Biochemist: What surface does this antibody Fv cover on its target, a RidA family protein from Pseudomonadota?

The target sequence is: MTIERIRVKTRSSPVLRHNDTVYLTGQIGEGATVTEQTKSCLARIDALLAEVGTDKRHLLQATIWLADMGDYDAVNEVWDAWVPEGCAPVRSCGEVSVLDPNSRVEIIIIAAMPAA

The starting design is: VH: DVQLQESGPSLVKPSQTLSLTCSVTGDSVSDGSWSWIRKFPGNRLEYMGYVNIAGKTYYNPSLKSRISITRDTSKNQYYLDLNSVTTEDTATYYCANLRRYYWGQGTLVTVSA VL: DIVLTQSPATLSVTPGNSVSLSCRASQSVFFTLHWYQQKSHESPRLLIKYINKLESGIPSRFSGSGSGTDFTLSINSVETEDFGMYFCQQGEDKPFTFGGGTKLEIK

Backbone model:
């Protein structure tokens, strides 16, 4: 039973695996619109999950932070298209003061490793 | 400003395929979830289905696989095909985006011999 | 399918009076309940989303309330431009569904 931390930084680990559970630090994306930022954010999540040998069919929990709840529908439009049929995680979405002044969305993922 | 405009025939014979086009301006078809909705005589609204950002589709089971929704991102359009129509398919057809609450003006399609 | 039942089917009102329109869902739609107005030969116009979030450009005399299965659209001091059809719509479960409508007409 070990904790594997990938690319540990001073304050955080971008990716952490404990047993069969994977934790991602909050992900933000780039783009002029919240739609573009959400697509970018989810692409980064896809890449991090693939790096540790899992994917979005194995999501457990998602927390979505919005700078403004007026972006809820646009973010969901991207999110709903990204989630595989039947594989939606438990999910919470709320408004927060996001530290990056250019970010309108941040997504925090916990996922499972595929079954052996 | 986002605008949706339906186009296609106003009269279709029973057993034929009803084919409609929605032209989208002010937004990219690849950046949204685009729906077809119809309003029957008597004001009943029925959600027909969508094509989403990923190009995946959802169809109302009530349409029994008679429905196909496709898109062409290079033309910024999406389409409805409804096969084997009957007079019960007479309705005003709307294209819409229900996540952004945009609606086209609607087009009346009459199914009669 | 989630059935949305609107009542009354027709509501006659003198301009300046206030009205309430009911929408009841056959099962919980949580907070994903929207209200549209549709005037003759026009497309639906969003008034309120997510129970009580007034859409930009909609007069403040419109408001929404409710939770779960019981929802209300209220119009304070009805104006002549408010006459027409009103529909509720749920977006919680597919297929998305609409209420049968309430016609608001001049008394």
């Amino acid at each position: 039973m070990t904790i594997e931390r990938i690319r540990v930084k001073t304050r955080s680990s971008p990716v952490l695996r404990h047993n069969d559970t994977v934790y991602l630090t909050g992900q933000i994306g780039e783009g002029a619109t919240v739609t573009e930022q959400t697509k970018s954010c989810l692409a980064r999540i896809d890449a991090l999950l693939a790096e540790v040998g899992t994917d979005k069919r194995h999501l457990l929990q998602a927390t979505i932070w919005l700078a403004d709840m007026g972006d809820y529908d646009a973010v969901n439009e991207v999110w709903d298209a990204w989630v595989p049929e039947g594989c939606a995680p438990v999910r919470s979405c709320g408004e927060v003061s996001v530290l990056d002044p250019n970010s309108r969305v941040e997504i925090i993922i916990i996922a499972a490793m595929p079954a052996a | 400003d986002v605008q949706l405009q339906e186009s296609g025939p106003s009269l279709v014979k029973p057993s034929q395929t009803l084919s409609l086009t929605c032209s989208v301006t002010g937004d990219s078809v690849s950046d949204g979830s685009w729906s077809w909705i119809r309003k029957f005589p008597g004001n009943r609204l029925e959600y027909m289905g969508y094509v989403n950002i990923a190009g995946k589709t959802y169809y109302n089971p009530s349409l029994k696989s008679r429905i196909s929704i496709t898109r062409d991102t290079s033309k910024n359009q999406y389409y409805l095909d409804l096969n084997s129509v009957t007079t019960e398919d007479t309705a005003t057809y709307y294209c819409a985006n229900l996540r952004r609450y945009y609606w086209g003006q609607g087009t009346l399609v009459t199914v009669s011999a | 399918d989630i059935v949305l039942t609107q009542s009354p089917a027709t509501l006659s009102v003198t301009p300046g009076n206030s009205v309430s329109l009911s929408c009841r869902a056959s099962q919980s739609v949580f907070f994903t309940l929207h209200w549209y107005q549709q005037k003759s030969h026009e497309s639906p116009r969003l008034l309120i989303k997510y129970i009580n979030k007034l859409e930009s450009g909609i007069p403040s005399r419109f408001s929404g309330s409710g939770s779960g299965t019981d929802f209300t659209l209220s119009i304070n001091s009805v104006e002549t431009e408010d006459f027409g059809m009103y529909f509720c719509q749920q977006g919680e479960d597919k297929p998305f569904t609409f209420g049968g409508g309430t016609k608001l007409e001049i008394k």

Structural biologist: A mostly helical patch, where the target's acidic Asp73, Glu77 and Asp80 lie alongside nonpolar Val78 and Ala81. Numbering runs sequentially along each chain, and the binder's residues are marked VH or VL. The structures and binding effects, however plausible, are computed rather than measured.

Biochemist: In CDR-H2, VH Asn52 rests on target Ala81, and VH Ile53 on Glu77 and Val78. Will the target be bound less tightly after VH N52F with I53H?

Structural biologist: Yes, far less tightly, by prediction. No reliable pose emerges, so new contacts can't be read. The rings may crowd the helix, but neither edit can be blamed alone.

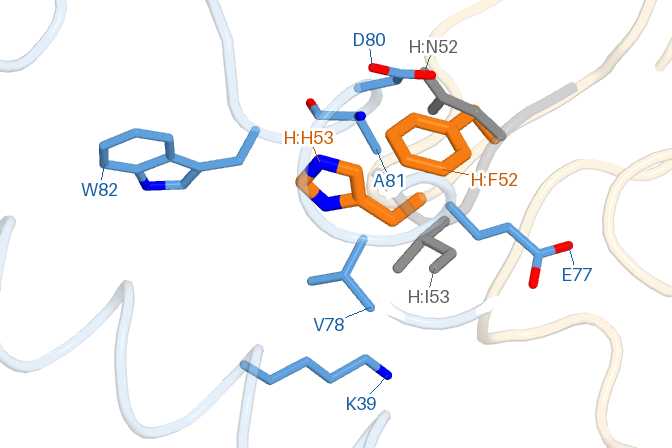
VH N52F and I53H near target Glu77, Val78 and Ala81, with old side chains gray, new ones orange and target residues blue. These views use one predicted model apiece and draw its polar contacts as dashes; some don't hold up in repeat predictions, and the text doesn't count them.

Biochemist: VH Ala54, beside that isoleucine, also touches target Ala81. Up, down, or flat: binding after VH I53N with A54F?

Structural biologist: Sharply down in the prediction, with no dependable placement. Adding polarity beside target Val78 and bulk beside Ala81 could each spoil a close nonpolar fit.

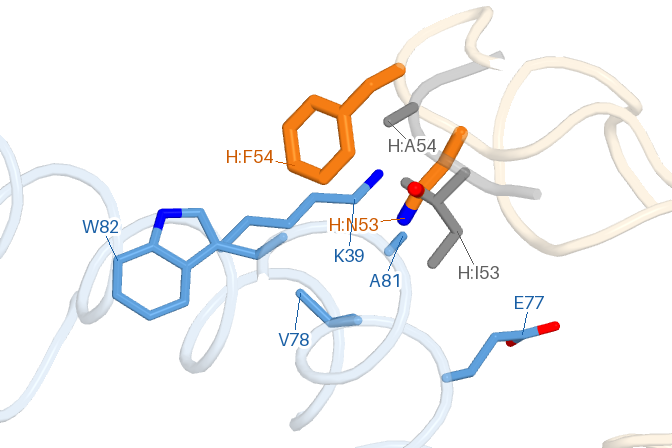
VH I53N and A54F beside target Glu77, Val78 and Ala81.

Biochemist: VH Tyr101, in CDR-H3, lies against target Asp73 and hydrogen-bonds to it. With VH Y101D, plus N52G at the Ala81 contact, would you call the binder stronger or weaker?

Structural biologist: Much weaker, as modelled, and its position is uncertain. Aspartate would probably repel target Asp73, while glycine gives up side-chain packing; their shares can't be separated.

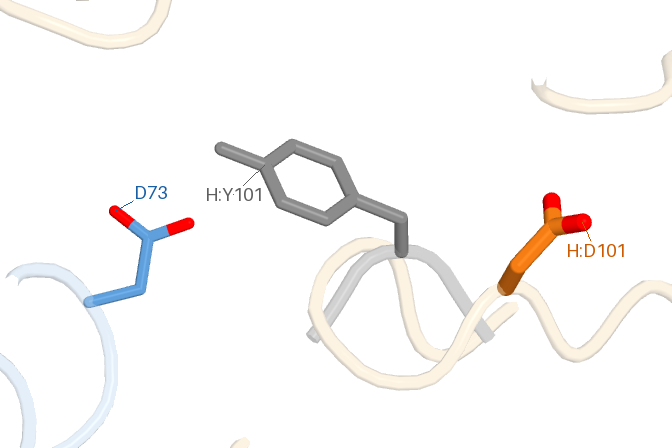
VH Y101D beside target Asp73.

Biochemist: VH Y101F removes that tyrosine's hydroxyl, and VL N52L alters a CDR-L2 residue with no lasting target contact. How would they change the interaction?

Structural biologist: They are expected to weaken it greatly, leaving no convincing pose. Losing the hydrogen bond to target Asp73 is a plausible cause, though the VL edit may contribute.

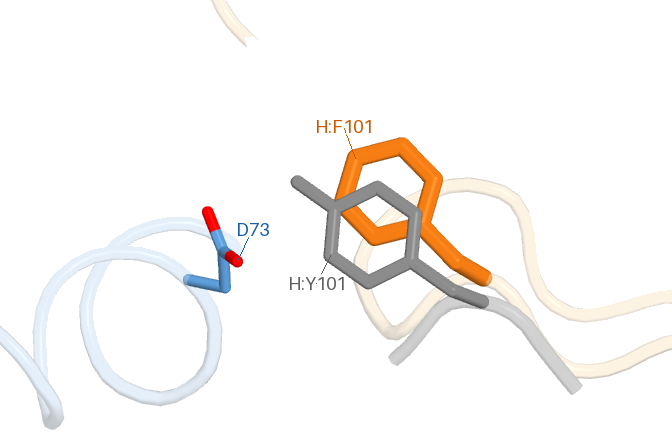
VH Y101F beside target Asp73.

Biochemist: Verdict on VH N52Y alone, replacing the asparagine against target Ala81?

Structural biologist: Strongly detrimental, the prediction says. Without a settled complex I can only infer that this position lacks room for a ring.

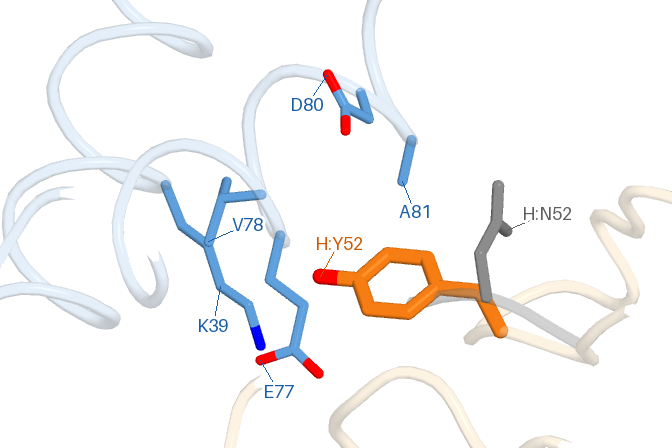
VH N52Y near target Glu77, Asp80 and Ala81.

Biochemist: And what does VH I53Y alone do to binding, where isoleucine meets target Glu77 and Val78?

Structural biologist: It weakens predicted binding severely, and no clear pose remains. Compact, branched isoleucine may fit this surface better than a long ring. The starting sequence is still the working design.

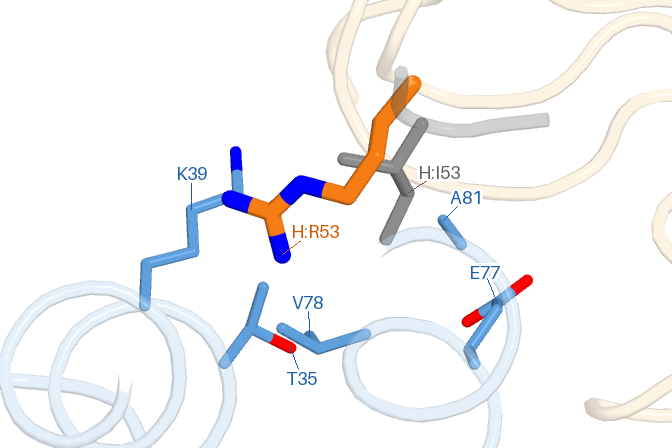
VH I53R near target Lys39, Glu77 and Val78.

Biochemist: Alongside that tyrosine, take the design that comes just before it, VH I53R with N97L. VH Asn97, in CDR-H3, hydrogen-bonds to target Glu77, which the isoleucine also touches. Will the target be bound less tightly?

Structural biologist: Yes, far less tightly than by the working design, as computed, with no trustworthy pose. Leucine's side chain cannot donate that bond, and arginine may sit poorly near target Val78 and Lys39. Either could matter, whereas VH I53Y isolates the sensitivity of its position.

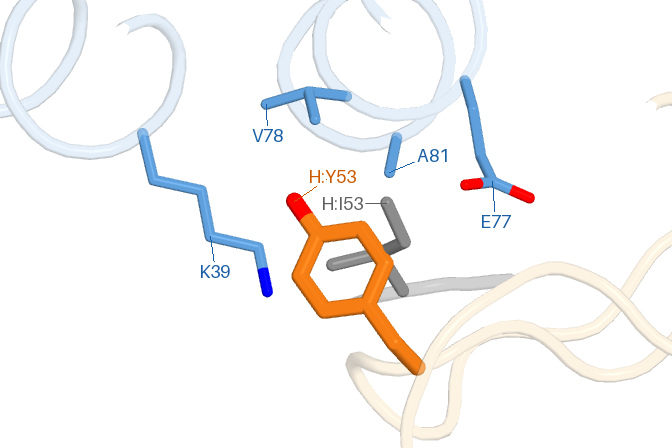
VH I53Y near target Glu77, Val78 and Ala81.

Biochemist: VH Ser30, in CDR-H1, makes a backbone hydrogen bond to target Lys39. Up, down, or flat after VH S30A?

Structural biologist: Flat, by prediction, so it isn't kept. Alanine only grazes Lys39, and VH Asp31 loses its packing against target Thr35. Those contacts appear to contribute little.

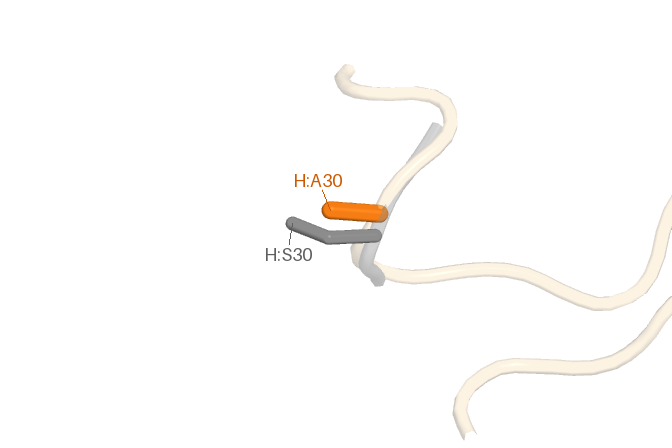
VH S30A, with no target residue close enough to draw.

Biochemist: Nearby, VH Gly32 just brushes target Glu77. Would VH G32N make a stronger or weaker binder?

Structural biologist: Far weaker, as modelled, with no well-defined complex. So faint a contact doesn't explain that; perhaps the loop needs glycine's small size or backbone freedom.

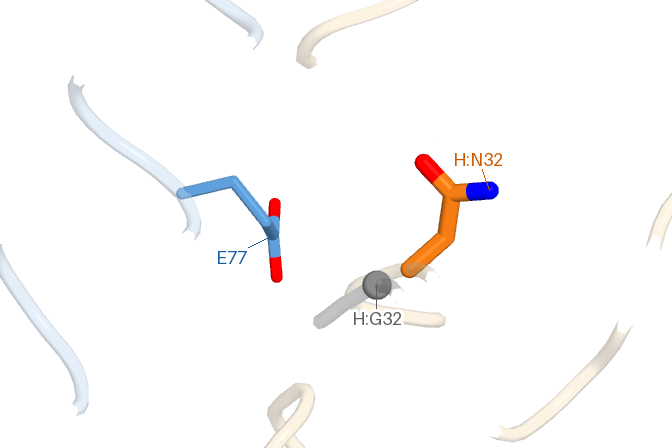
VH G32N beside target Glu77.

Biochemist: VH Asp31 touches target Thr35 and forms a salt bridge with Lys39. VL Tyr50, in CDR-L2, lies against target Tyr72 and Asp73, hydrogen-bonding to the latter. How would VH D31T with VL Y50I change the interaction?

Structural biologist: They would strengthen it, by prediction, and both enter the working design. VH Thr31 merely skims target Lys39 and Glu77, and VH Ser30 loses its bond. But VL Ile50 settles against target Met69 and Tyr72, VL Phe31 reaches Met69, and VH Arg99 gains packing and a salt bridge with target Asp73. Better nonpolar coverage of Met69 may outweigh the lost polar bonds, though neither edit is isolated.

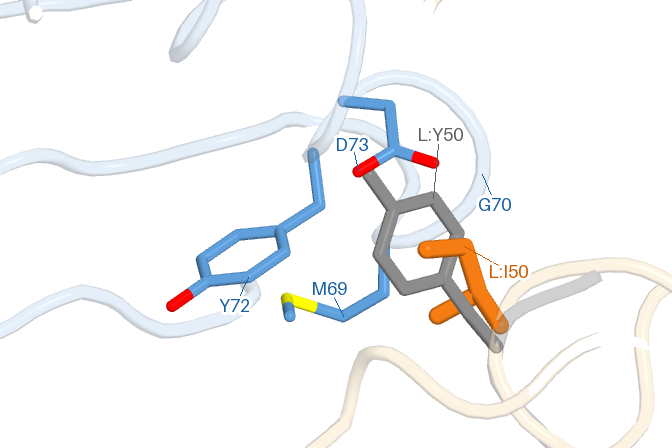
VL Y50I near target Met69, Tyr72 and Asp73.

Biochemist: VL Lys53, in CDR-L2, now touches target Met69 and forms salt bridges with Asp68 and Glu95. Verdict on VL K53L together with VH Y101R, at the Asp73 contact?

Structural biologist: Highly detrimental in the prediction, with no credible pose. Leucine forfeits the charge pairing, and arginine, despite its complementary charge, may not reproduce tyrosine's fit.

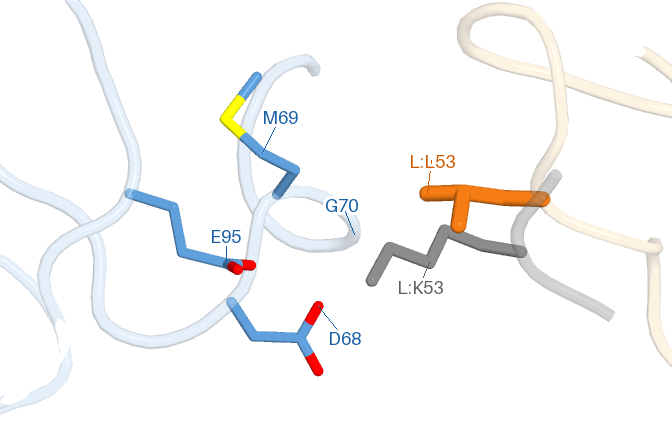
VL K53L near target Asp68, Met69 and Glu95.

Biochemist: VH Ser33, in CDR-H1, sits against target Glu77 and makes a backbone hydrogen bond to it. What does VH S33K do to binding, with T31D reverting the loosely engaged threonine?

Structural biologist: The pair weakens computed binding greatly, and the placement becomes uncertain. The starting design accommodates that aspartate, so I suspect lysine is too long here, even beside an acid.

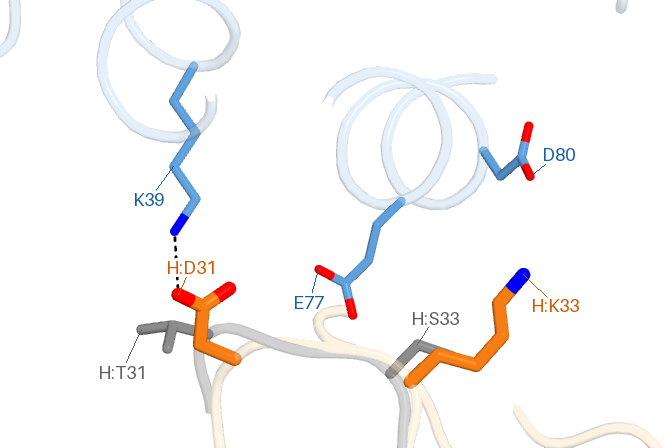
VH S33K and T31D near target Lys39, Glu77 and Asp80.

Biochemist: VL Thr32, in CDR-L1, lightly meets target Tyr72 and Asp73. Will the target be bound less tightly after VL T32N with VH Y101F?

Structural biologist: Yes, less tightly, as predicted. VH Phe101 still touches Asp73 but has no hydrogen bond. VL Asn32 rests on Tyr72 and VL Lys49 bonds to the target's Gly70 backbone, while VL Ile50 loses target Met69. Both designs carrying VH Y101F suffer, suggesting the hydroxyl matters, although neither tests it alone.

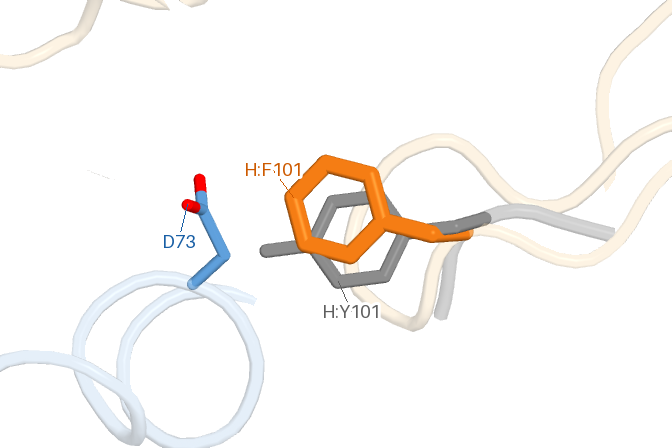
VH Y101F next to target Asp73.

Biochemist: Up, down, or flat after VH S33R with I53F, replacing the serine on target Glu77 and the isoleucine on Glu77 and Val78?

Structural biologist: Far down, as modelled. VH Arg33 hardly reaches Glu77, VH Phe53 lies on target Ala81 instead, and VH Asn52 and Asn97 lose their holds on Ala81 and Glu77. VH Lys56 gains a salt bridge with target Glu85, but the added bulk seems to displace the binder.

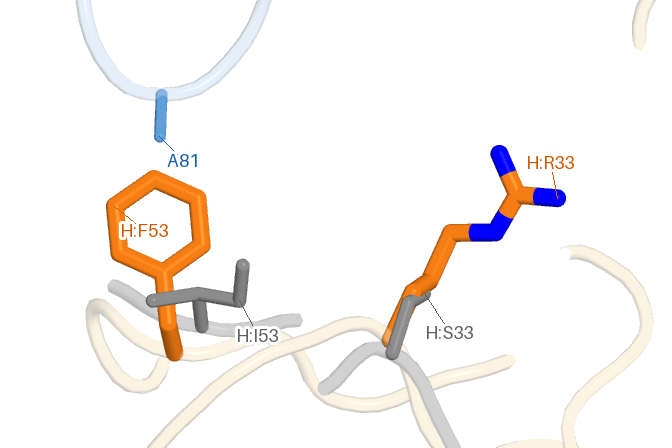
VH I53F and S33R with target Ala81.

Biochemist: VH Arg100, in CDR-H3, bonds to target Thr35 and Glu77 in the starting design but only grazes them in the working design. Stronger or weaker with VH R100I?

Structural biologist: Much weaker, by prediction. Isoleucine finds no stable contact, VH Asn97 loses its bond to Glu77, and VH Arg99 shifts from target Asp73 toward Ala74 and Glu77. VH Arg100 may organize the loop or supply useful positive charge.

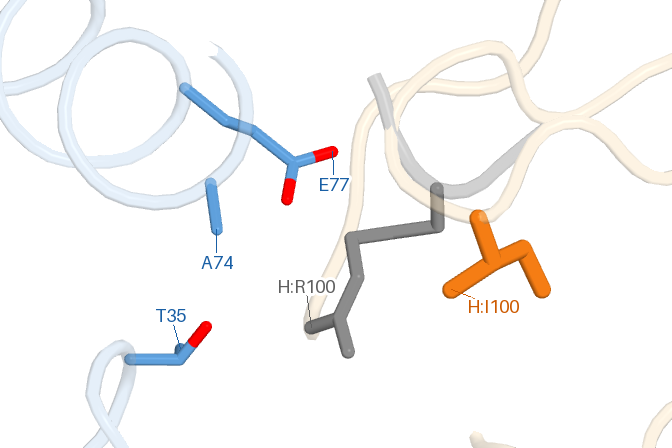
VH R100I near target Thr35, Ala74 and Glu77.

Biochemist: VL His34, in CDR-L1, hydrogen-bonds to target Asp73. How would VL H34Y change the interaction?

Structural biologist: It is expected to weaken it. Yet tyrosine keeps the bond and adds packing on Asp73, while VL Thr32 meets target Tyr72 and VL Lys49 bonds to the Gly70 backbone. The contacts don't explain the loss.

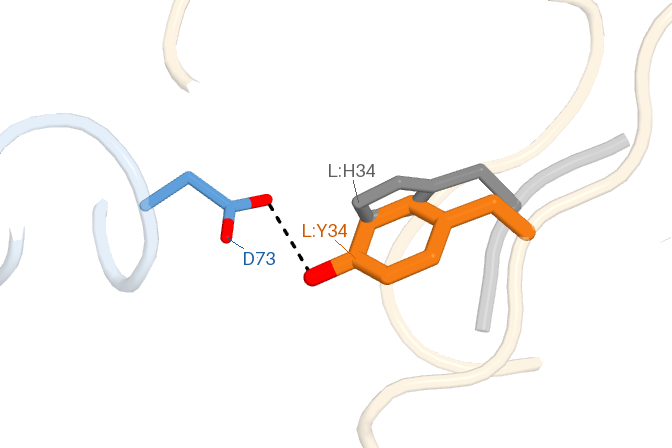
VL H34Y beside target Asp73.

Biochemist: Verdict on VH T31W, where threonine skims target Lys39 and Glu77?

Structural biologist: Neutral, as computed, so threonine stays. Tryptophan spreads over target Thr35, Glu36 and Lys39, but covering this polar patch apparently earns little.

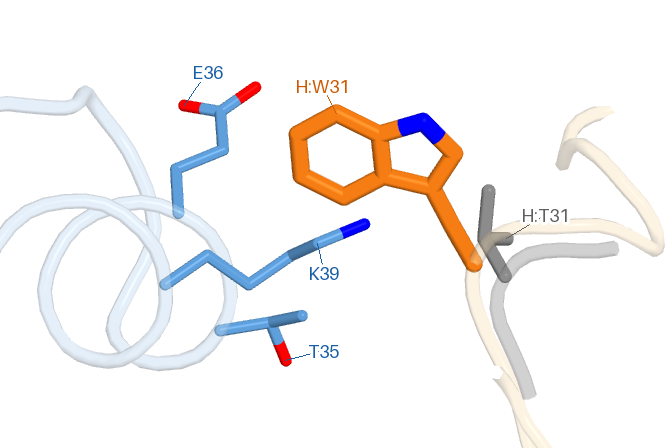
VH T31W near target Thr35, Glu36 and Lys39.

Biochemist: VH Arg99, in CDR-H3, lies against target Asp73 and Glu77, with salt bridges to Asp73 and Asp80. What does VH R99Y do to binding?

Structural biologist: It strengthens predicted binding and joins the working design. Tyrosine lies along target Asp73, Asn76, Glu77 and Asp80, hydrogen-bonding to Asp80, and VL Lys49 gains a bond to the target's Gly70 backbone. A broad ring with a polar tip may repay the lost salt bridges, which are often worth little when exposed to water.

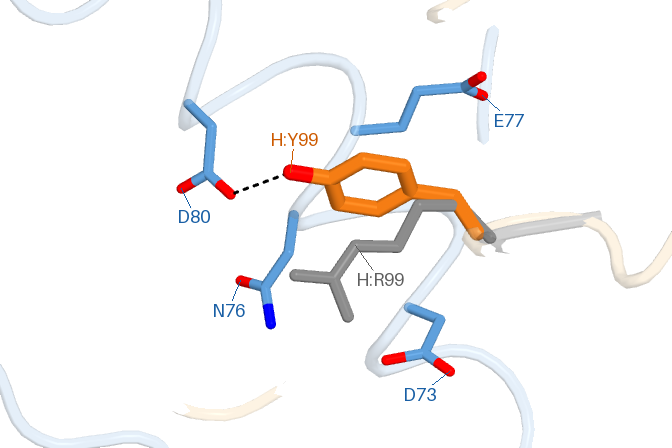
VH R99Y near target Asp73, Asn76, Glu77 and Asp80.

Biochemist: Which design is best overall?

Structural biologist: The one carrying VH D31T, VH R99Y and VL Y50I. It is predicted to bind far better than the start, with moderate confidence in its interface.

Its sequence is: VH: DVQLQESGPSLVKPSQTLSLTCSVTGDSVSTGSWSWIRKFPGNRLEYMGYVNIAGKTYYNPSLKSRISITRDTSKNQYYLDLNSVTTEDTATYYCANLYRYYWGQGTLVTVSA VL: DIVLTQSPATLSVTPGNSVSLSCRASQSVFFTLHWYQQKSHESPRLLIKIINKLESGIPSRFSGSGSGTDFTLSINSVETEDFGMYFCQQGEDKPFTFGGGTKLEIK

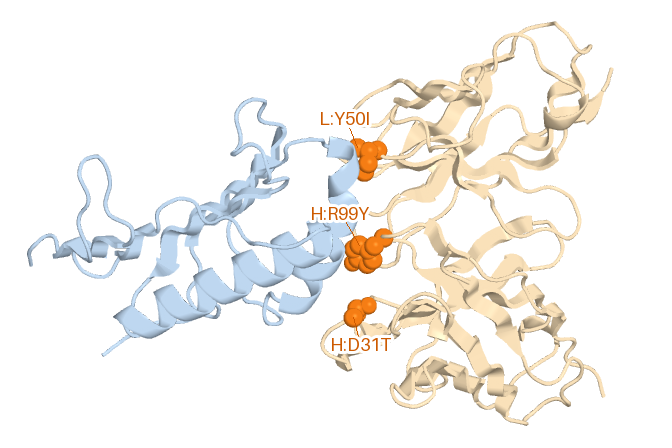
The final complex, with the target pale blue, the binder pale orange and side chains that differ from the start as orange spheres.

Biochemist: So what does this target want from a binder?

Structural biologist: The predictions favor well-fitted hydrogen-bond partners for its acidic helix: VH Tyr101 and VL His34 at Asp73, VH Ser33 and Asn97 at Glu77, and VH Tyr99 at Asp80, with VH Arg100 retained alongside. They also favor nonpolar cover over target Met69 and Tyr72, from VL Ile50 and Phe31, with VL Lys53 pairing with target Asp68, though that evidence comes from combined edits.

Near target Val78 and Ala81, they favor compact VH Ile53 and Asn52. Avoid rings at those positions, and keep VH Gly32 and Ser33 small. VH positions 30 and 31 look more forgiving. Don't add positive charge simply because the surface is acidic: every design introducing arginine or lysine fares much worse, albeit always with another edit, so fit appears to matter more than charge alone.